# Fitting a nanobody to the β-sheet face of a DUF503 protein

An exposed β-sheet poses a mixed chemical problem: nonpolar side chains lie among charged ones, so a binder must cover the greasy patches without stranding a charge away from water or a partner. The site here, on a DUF503 domain-containing protein from Chloroflexota, combines such strands with neighboring loops. All structures and binding changes below are computed predictions, not laboratory observations.

Target sequence: MHLGVCRIMLHLPDSASLKDKRQVSRSLTTRIRNTFNVAVAEVEDQELWQRLTLAICCVSTDPTHANEMVSKVVAFVEEYRRDLELLDYQTEIISGV

Starting nanobody: QVQLQESGGGSVQAGGSLRLSCVASGSGFSLYRMDWYRQAPGKQRELVAGITKDGKIYYGDFVKGRFTISRDNAKNTVYLQMDSLKPEDTAVYYCAALRWLGALRSESYWGHGTQVTVSS

Predicted complex (target, then binder):
Amino acid sequence: MHLGVCRIMLHLPDSASLKDKRQVSRSLTTRIRNTFNVAVAEVEDQELWQRLTLAICCVSTDPTHANEMVSKVVAFVEEYRRDLELLDYQTEIISGV
Amino acid sequence: QVQLQESGGGSVQAGGSLRLSCVASGSGFSLYRMDWYRQAPGKQRELVAGITKDGKIYYGDFVKGRFTISRDNAKNTVYLQMDSLKPEDTAVYYCAALRWLGALRSESYWGHGTQVTVSS
């Protein structure tokens, strides 16, 4: 059994408050959950209203499929909204779980 | 382990300029994202600027083109050029280093800060 995990860091240049960030976070996490068979949550830096870090996880019996799924999520996030800027991402396949 | 030391703070009149430096000791500087934060008395810490290991740059909304971040990996140093300073820029400015260790873990380190005071 394999876990595909991914962490994505976004810059929100137009966010002026934690309320603005929470709106973006809820909208984006809802869209990801509705589009892909993955778990998603906001992690790290929750008090920083211009930074949004997401963690994504999926499970598969095929490590190539797990990697493909998390890669599709990254591509989706990168193209989702032009008012969000992808700063960094890191993916990892965890096997033997 | 990384230790960070800020310098270049001081007092300046409104409209003036300062250049902050943050020197990192330890190994692996080129692997870190480097951020500048600031904190005024009684306020929350806020992002000023950041630069990724790959050179992508981001700014806080209040910067509006007045500040420029850069890094020199050969000198283990990140810079913040601050132009057109305003009294509301008065704060302690902190350097921070962050890297991810895979998708699940991270390291972060903070400097001690340097005071910037802008008088009207």

Numbering runs sequentially along each chain and follows no antibody scheme. At the start, the nanobody's CDR3 lies across the strands bearing target Arg7 and Gln90, CDR2 covers target His11 and Leu87, and Asp35 of CDR1 forms a salt bridge with target Arg51. Every mutation is in the binder, and each variant is built from and compared with the incumbent, the best design so far.

## 1. Arg33 to Pro, Ser106 to Arg

Arg33 in CDR1 rests on target Met9, while Ser106 in CDR3 only grazes target Arg7 and Glu44. With proline and arginine in their places, the variant is predicted to bind much more weakly and is dropped. No reliable bound structure emerges. Proline may distort the backbone, or target Arg7 may repel the new arginine, but the effects cannot be separated.

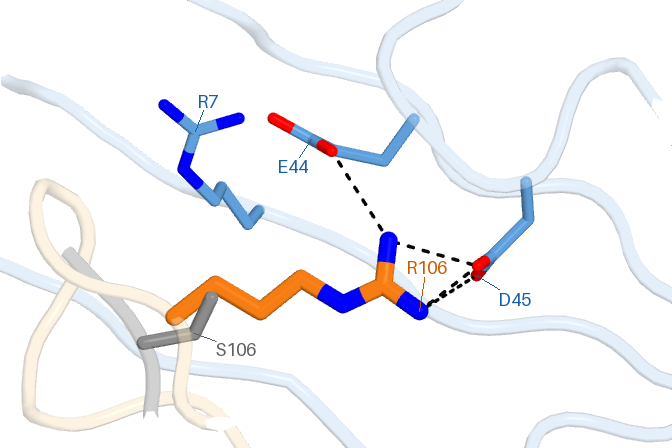
Ser106 to Arg beside target Arg7, Glu44 and Asp45, with the old side chain gray, the new one orange and target residues blue. The close-ups each come from a single predicted structure, whose polar contacts are dashed; the text follows the consensus of the predictions, so the two can differ.

## 2. Arg105 to Leu

Arg105 in CDR3 has only marginal contact with target Arg7. Leucine leaves predicted binding about the same, and the incumbent stays. The new side chain is equally peripheral, although some contacts elsewhere lapse, including binder Tyr58 against target His11. The charge here seems to matter little.

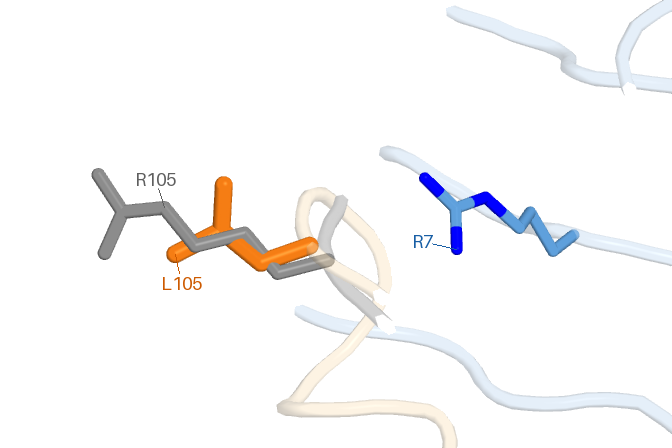
Arg105 to Leu near target Arg7.

## 3. Ile57 to His, Trp100 to Gln

Ile57 in CDR2 brushes target Glu85, whereas Trp100 in CDR3 spreads over target Arg7 through Met9, Thr53, and Asp88 through Gln90. The double mutant is predicted to bind more weakly and is set aside. Its placement on the target is uncertain. Losing the broad indole ring is the likelier cause, since glutamine cannot cover as much sheet, though neither mutation is tested alone.

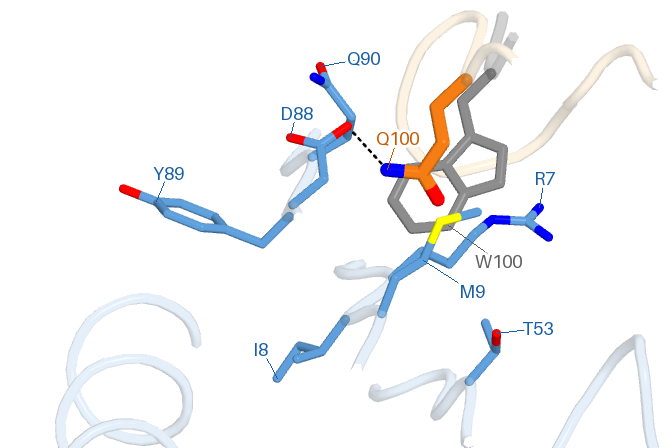
Trp100 to Gln among target Arg7, Met9, Thr53, Asp88 and Gln90.

## 4. Lys56 to Leu, Tyr58 to Arg, Leu104 to Asp

In CDR2, Lys56 and Tyr58 both lean on target Leu87, and the tyrosine also meets target His11 and hydrogen-bonds to target Arg51. Leu104 in CDR3 touches target Val5 and Ile94. Predicted binding falls sharply, so the incumbent stands. Without a dependable complex, the reasons are conjecture: Arg58 would bring like charge toward target Arg51, and Asp104 would put a carboxylate on a nonpolar patch.

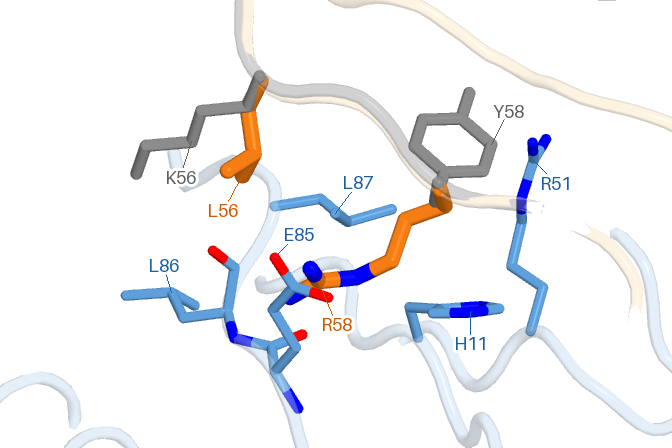
Tyr58 to Arg and Lys56 to Leu, laid onto the earlier design's pose, with target His11, Arg51 and Leu87.

## 5. Asp35 to Gln, Trp100 to Gln, Leu104 to Lys

Binder Asp35 pairs with target Arg51, Trp100 spans the sheet, and Leu104 covers target Val5 and Ile94. This variant is predicted to bind far more weakly and is discarded. It finds no well-defined position on the target. Removing a salt bridge, removing an aromatic ring and charging a hydrophobic contact could each contribute.

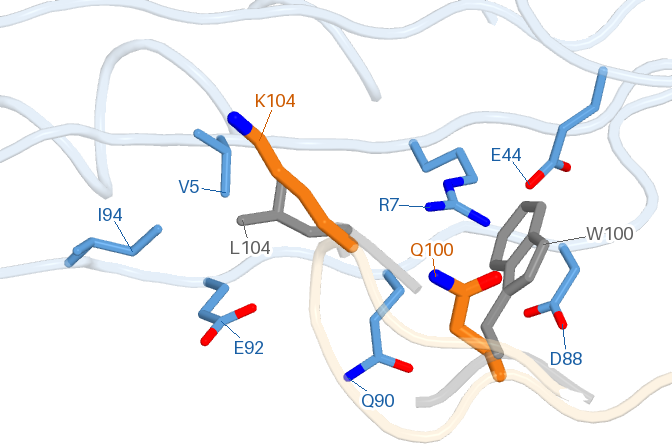
Trp100 to Gln and Leu104 to Lys, laid onto the earlier design's pose, with target Val5, Arg7, Gln90 and Ile94.

## 6. Ala103 to His, Leu104 to Phe

Ala103 in CDR3 nestles against target Val5, Cys6, Gln90 and Thr91, with backbone hydrogen bonds to target Arg7 and Glu92. Its neighbor Leu104 lies on target Val5 and Ile94. Together the mutations are predicted to make the nanobody bind more tightly, and this variant becomes the incumbent.

The binder shifts. His103 keeps the backbone bond to target Glu92 and takes over contact with target Ile94, while Phe104 settles on target Val5, Arg7 and Ala55. Framework Gln44 reaches target Trp49, and binder Tyr58 loses its hydrogen bond to target Arg51. A flat phenyl ring may cover this patch better than leucine, but the gain belongs to the pair.

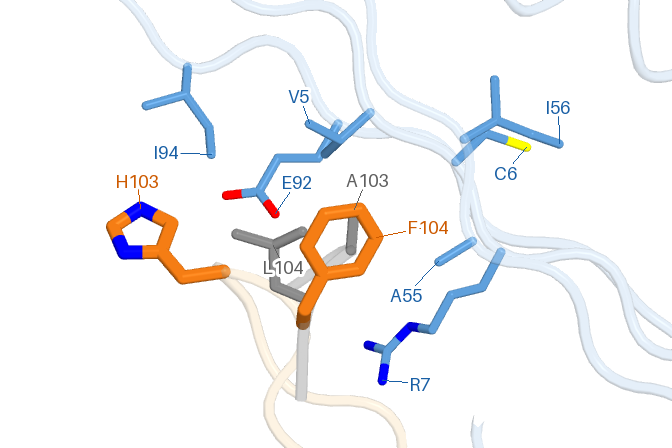
Ala103 to His and Leu104 to Phe, with the old binder laid onto the new pose, beside target Val5, Arg7, Ala55, Glu92 and Ile94.

## 7. Ser106 to Thr

Ser106 now hydrogen-bonds to target Glu44. The threonine variant is predicted to bind about as tightly and is not adopted. It keeps that bond and adds another to target Arg7. The extra methyl group seems to fit, but additional contacts do not guarantee a benefit.

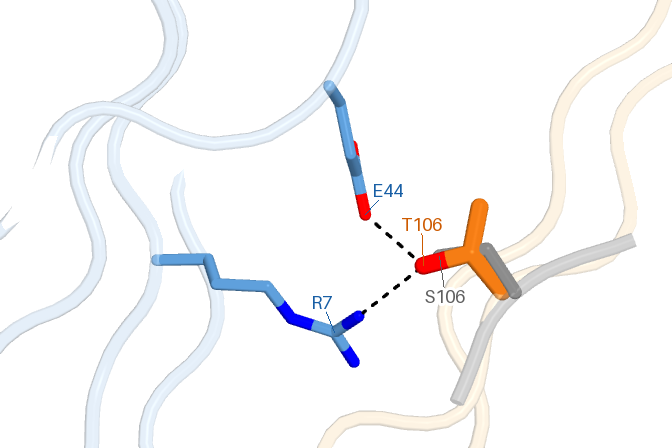
Ser106 to Thr with target Arg7 and Glu44.

## 8. Phe104 to Trp

Phe104 sits against target Val5, Arg7 and Ala55. With the larger ring, the nanobody is predicted to bind much more weakly, so phenylalanine remains. Tryptophan touches the same residues, but binder His103 loses contact with target Ile94. Crowding is plausible, although the contacts alone hardly explain so large a loss.

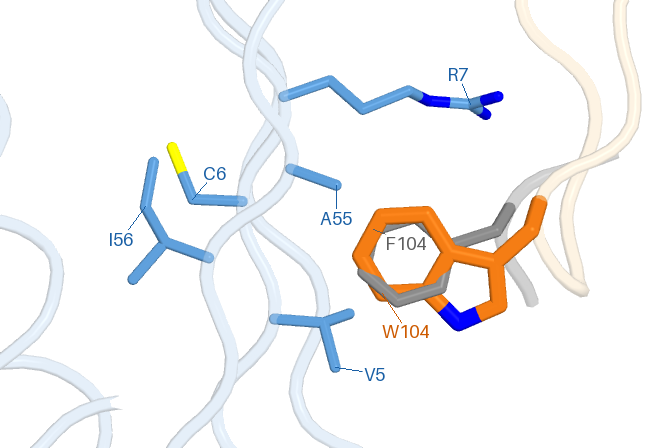
Phe104 to Trp against target Val5, Arg7 and Ala55.

## 9. Trp100 to His, His103 to Ile

Trp100 covers target Arg7, Met9 and Asp88 through Gln90, and hydrogen-bonds to target Glu44. His103 engages target Glu92 and Ile94. Far weaker binding is predicted, and neither mutation is kept. The bound arrangement is unresolved. Histidine may be too small to stand in for the indole, and β-branched isoleucine may disturb the loop.

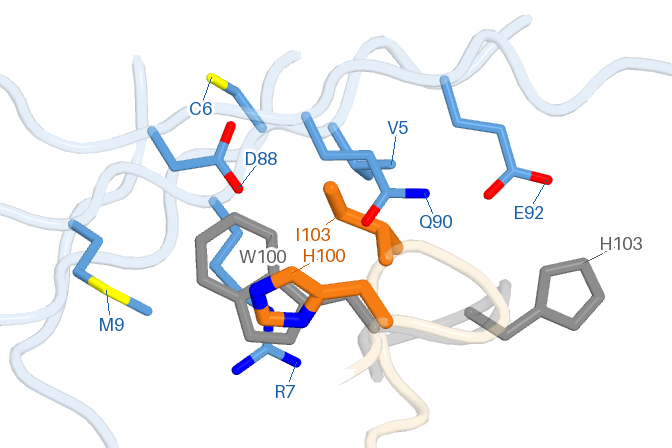
Trp100 to His and His103 to Ile near target Val5, Arg7, Met9, Gln90 and Glu92.

## 10. Arg33 to Gln

In the incumbent, Arg33 touches target Met9 and forms a salt bridge with target Asp88. The glutamine variant is predicted to bind more tightly and is carried forward. Gln33 still contacts the methionine, while binder Lys53 takes over the salt bridge. Binder Tyr58 regains its hydrogen bond to target Arg51, and binder Tyr59 gains a backbone bond to target His11. The shorter, neutral side chain may let CDR2 seat better.

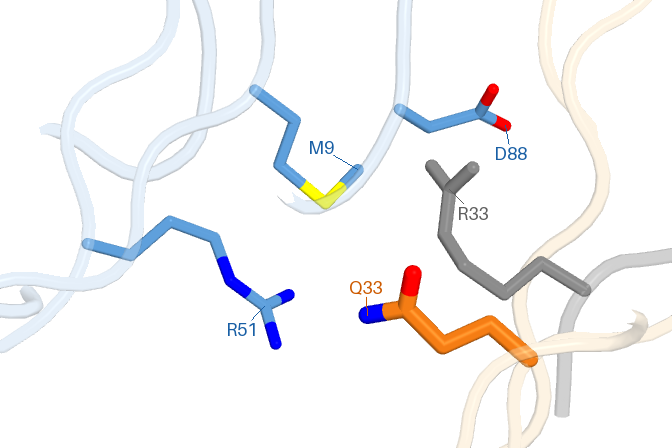
Arg33 to Gln with target Met9, Arg51 and Asp88.

## 11. Tyr58 to Phe

Tyr58 rests on target His11 and Leu87 and hydrogen-bonds to target Arg51. Removing its hydroxyl makes no appreciable difference to predicted binding, and the incumbent is retained. Phe58 loses the hydrogen bond but keeps the ring contacts, suggesting that the ring is the useful part.

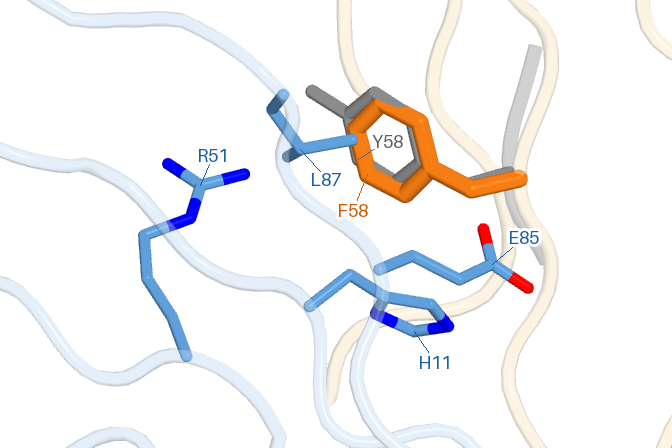
Tyr58 to Phe beside target His11, Arg51 and Leu87.

## 12. Leu98 to Tyr

Leu98, at the base of CDR3, lightly contacts target Met9 and Arg51. With tyrosine there, the variant is predicted to bind more weakly and is left behind. Tyr98 merely skims target Asp45, Leu48 and Arg51, and hydrogen bonds disappear from binder Tyr58 to target Arg51 and from binder Ser106 to target Arg7. The added bulk probably unsettles its surroundings without making firm contacts of its own.

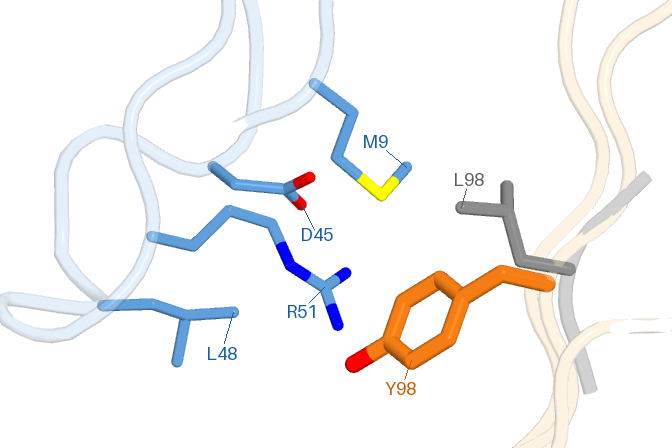
Leu98 to Tyr near target Met9, Asp45, Leu48 and Arg51.

## 13. Leu101 to Met, Phe104 to Leu, Ser106 to Gly

These CDR3 residues converge on target Arg7: Leu101 through a backbone hydrogen bond, Phe104 through packing that extends to target Val5 and Cys6, and Ser106 through hydrogen bonding that also involves target Glu44. The triple mutant is predicted to bind much more weakly and goes no further. It cannot be placed reliably. The lost ring, the lost hydroxyl and glycine's flexibility are all possible causes.

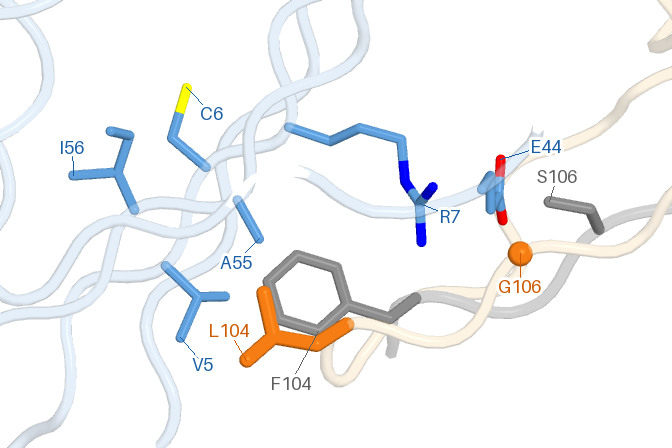
Phe104 to Leu and Ser106 to Gly with target Val5, Cys6, Arg7 and Glu44.

## 14. Ile57 to Pro, Tyr58 to Phe, Tyr59 to Ser

Along CDR2, Ile57 just reaches target Glu85, Tyr58 contacts target His11, Arg51 and Leu87, and Tyr59 makes a backbone hydrogen bond to target His11. The combination is predicted to bind more tightly and replaces the incumbent.

Pro57 has no lasting target contact, Phe58 keeps the ring packing, and Ser59 preserves the backbone bond. Framework Asp61 now lies against target Pro13 and Asp14, with a main-chain hydrogen bond to the proline, while binder Gln33 leaves target Met9. Since Tyr58 to Phe alone is neutral, the gain probably involves Pro57 or Ser59, perhaps by reshaping this segment to meet the target loop.

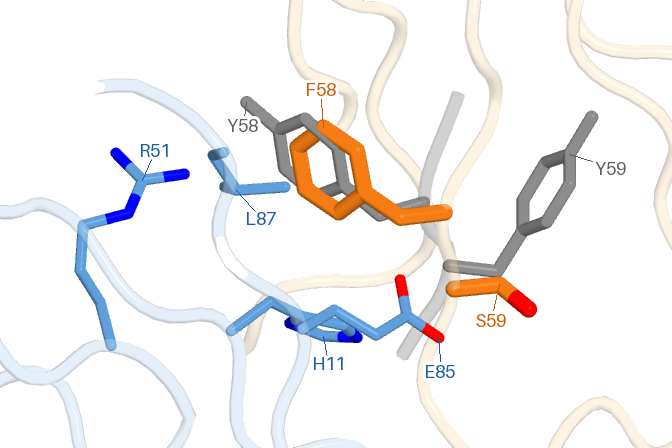
Tyr58 to Phe and Tyr59 to Ser with target His11, Arg51, Glu85 and Leu87.

## 15. Phe104 to Gly

Phe104 now contacts target Val5, Cys6, Arg7, Gln90 and Glu92. Without its side chain, the nanobody is predicted to bind far more weakly, and the mutation is rejected. No trustworthy complex is obtained. This single change points to the ring as an anchor, although glycine may also loosen the loop.

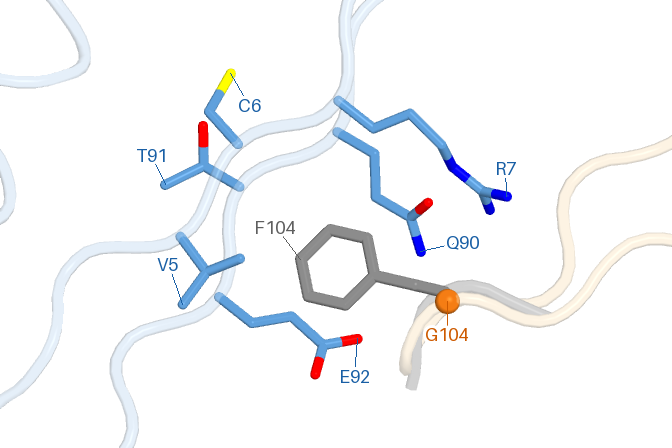
Phe104 to Gly, laid onto the earlier design's pose, with target Val5, Cys6, Arg7, Gln90 and Glu92.

## 16. Gly102 to Arg

Gly102 in CDR3 sits at the fringe of target Gln90 and Glu92. Predicted binding is essentially unchanged with arginine, so glycine stays. Arg102 remains just as loosely engaged and forms no salt bridge with the glutamate, presumably because it points toward solvent.

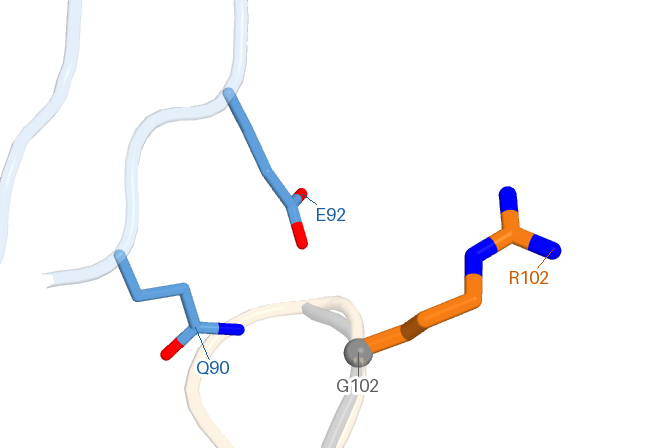
Gly102 to Arg near target Gln90 and Glu92.

## 17. Ser59 to Asn, Phe104 to Met, Ser106 to Thr

Ser59 has a backbone hydrogen bond to target His11, Phe104 bridges the strands bearing target Val5 and Glu92, and Ser106 bonds to target Arg7. This variant is predicted to bind much more weakly, leaving the incumbent in place. Asn59 loses the backbone bond, Met104 touches the same residues as phenylalanine, and Thr106 adds a bond to target Glu44. Because threonine is tolerated in variant 7, suspicion falls on the lost bond or on methionine's flexible, nonaromatic chain.

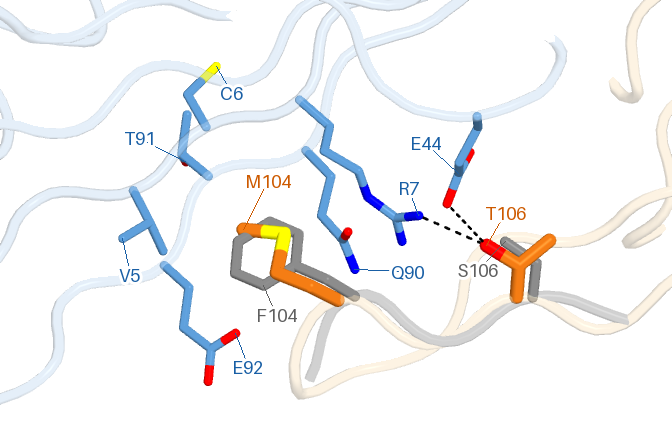
Phe104 to Met and Ser106 to Thr with target Val5, Arg7, Glu44 and Glu92.

## The resulting design

Variant 14 is the best overall and is predicted to bind far more tightly than the starting nanobody. It carries Arg33 to Gln, Ile57 to Pro, Tyr58 to Phe, Tyr59 to Ser, Ala103 to His and Leu104 to Phe.

Final sequence: QVQLQESGGGSVQAGGSLRLSCVASGSGFSLYQMDWYRQAPGKQRELVAGITKDGKPFSGDFVKGRFTISRDNAKNTVYLQMDSLKPEDTAVYYCAALRWLGHFRSESYWGHGTQVTVSS

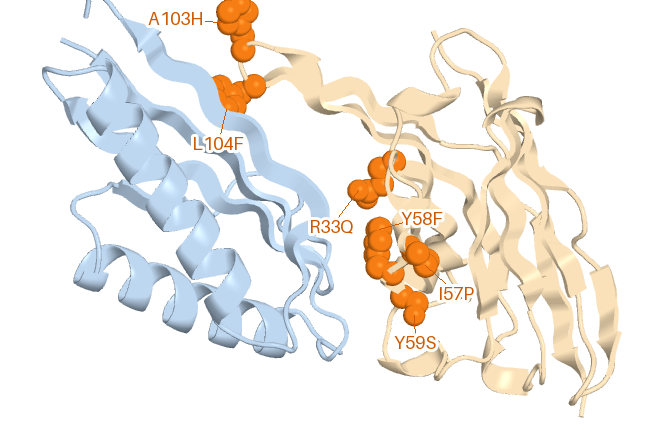
The whole final complex, with the target pale blue, the binder pale orange and side chains that differ from the start as orange spheres.

## What this target wants from a binder

The predictions favor aromatic side chains laid across the sheet. The clearest case is binder Phe104, over target Val5 through Arg7. Binder Trp100 covers the adjoining surface around target Met9 and Gln90, and every variant replacing it fares worse, though always alongside other mutations. At binder position 58, either phenylalanine or tyrosine suits target His11 and Leu87.

Around these rings, the favored design meets target charges with polar partners: binder Asp35 with target Arg51, binder Lys53 with target Asp88, binder His103 with target Glu92, and a small hydroxyl side chain at binder position 106 with target Arg7. Glutamine is preferred to arginine at binder position 33, and backbone bonds from binder positions 59 and 61 extend the interface to target His11 and Pro13.

Binder positions 102 and 105 tolerate the substitutions tried but gain nothing. The predictions argue directly against tryptophan or glycine at 104 and tyrosine at 98. Less certainly, because the evidence comes from combined mutations, they disfavor proline at 33, arginine at 58 or 106, and any charge on the patch that Phe104 covers.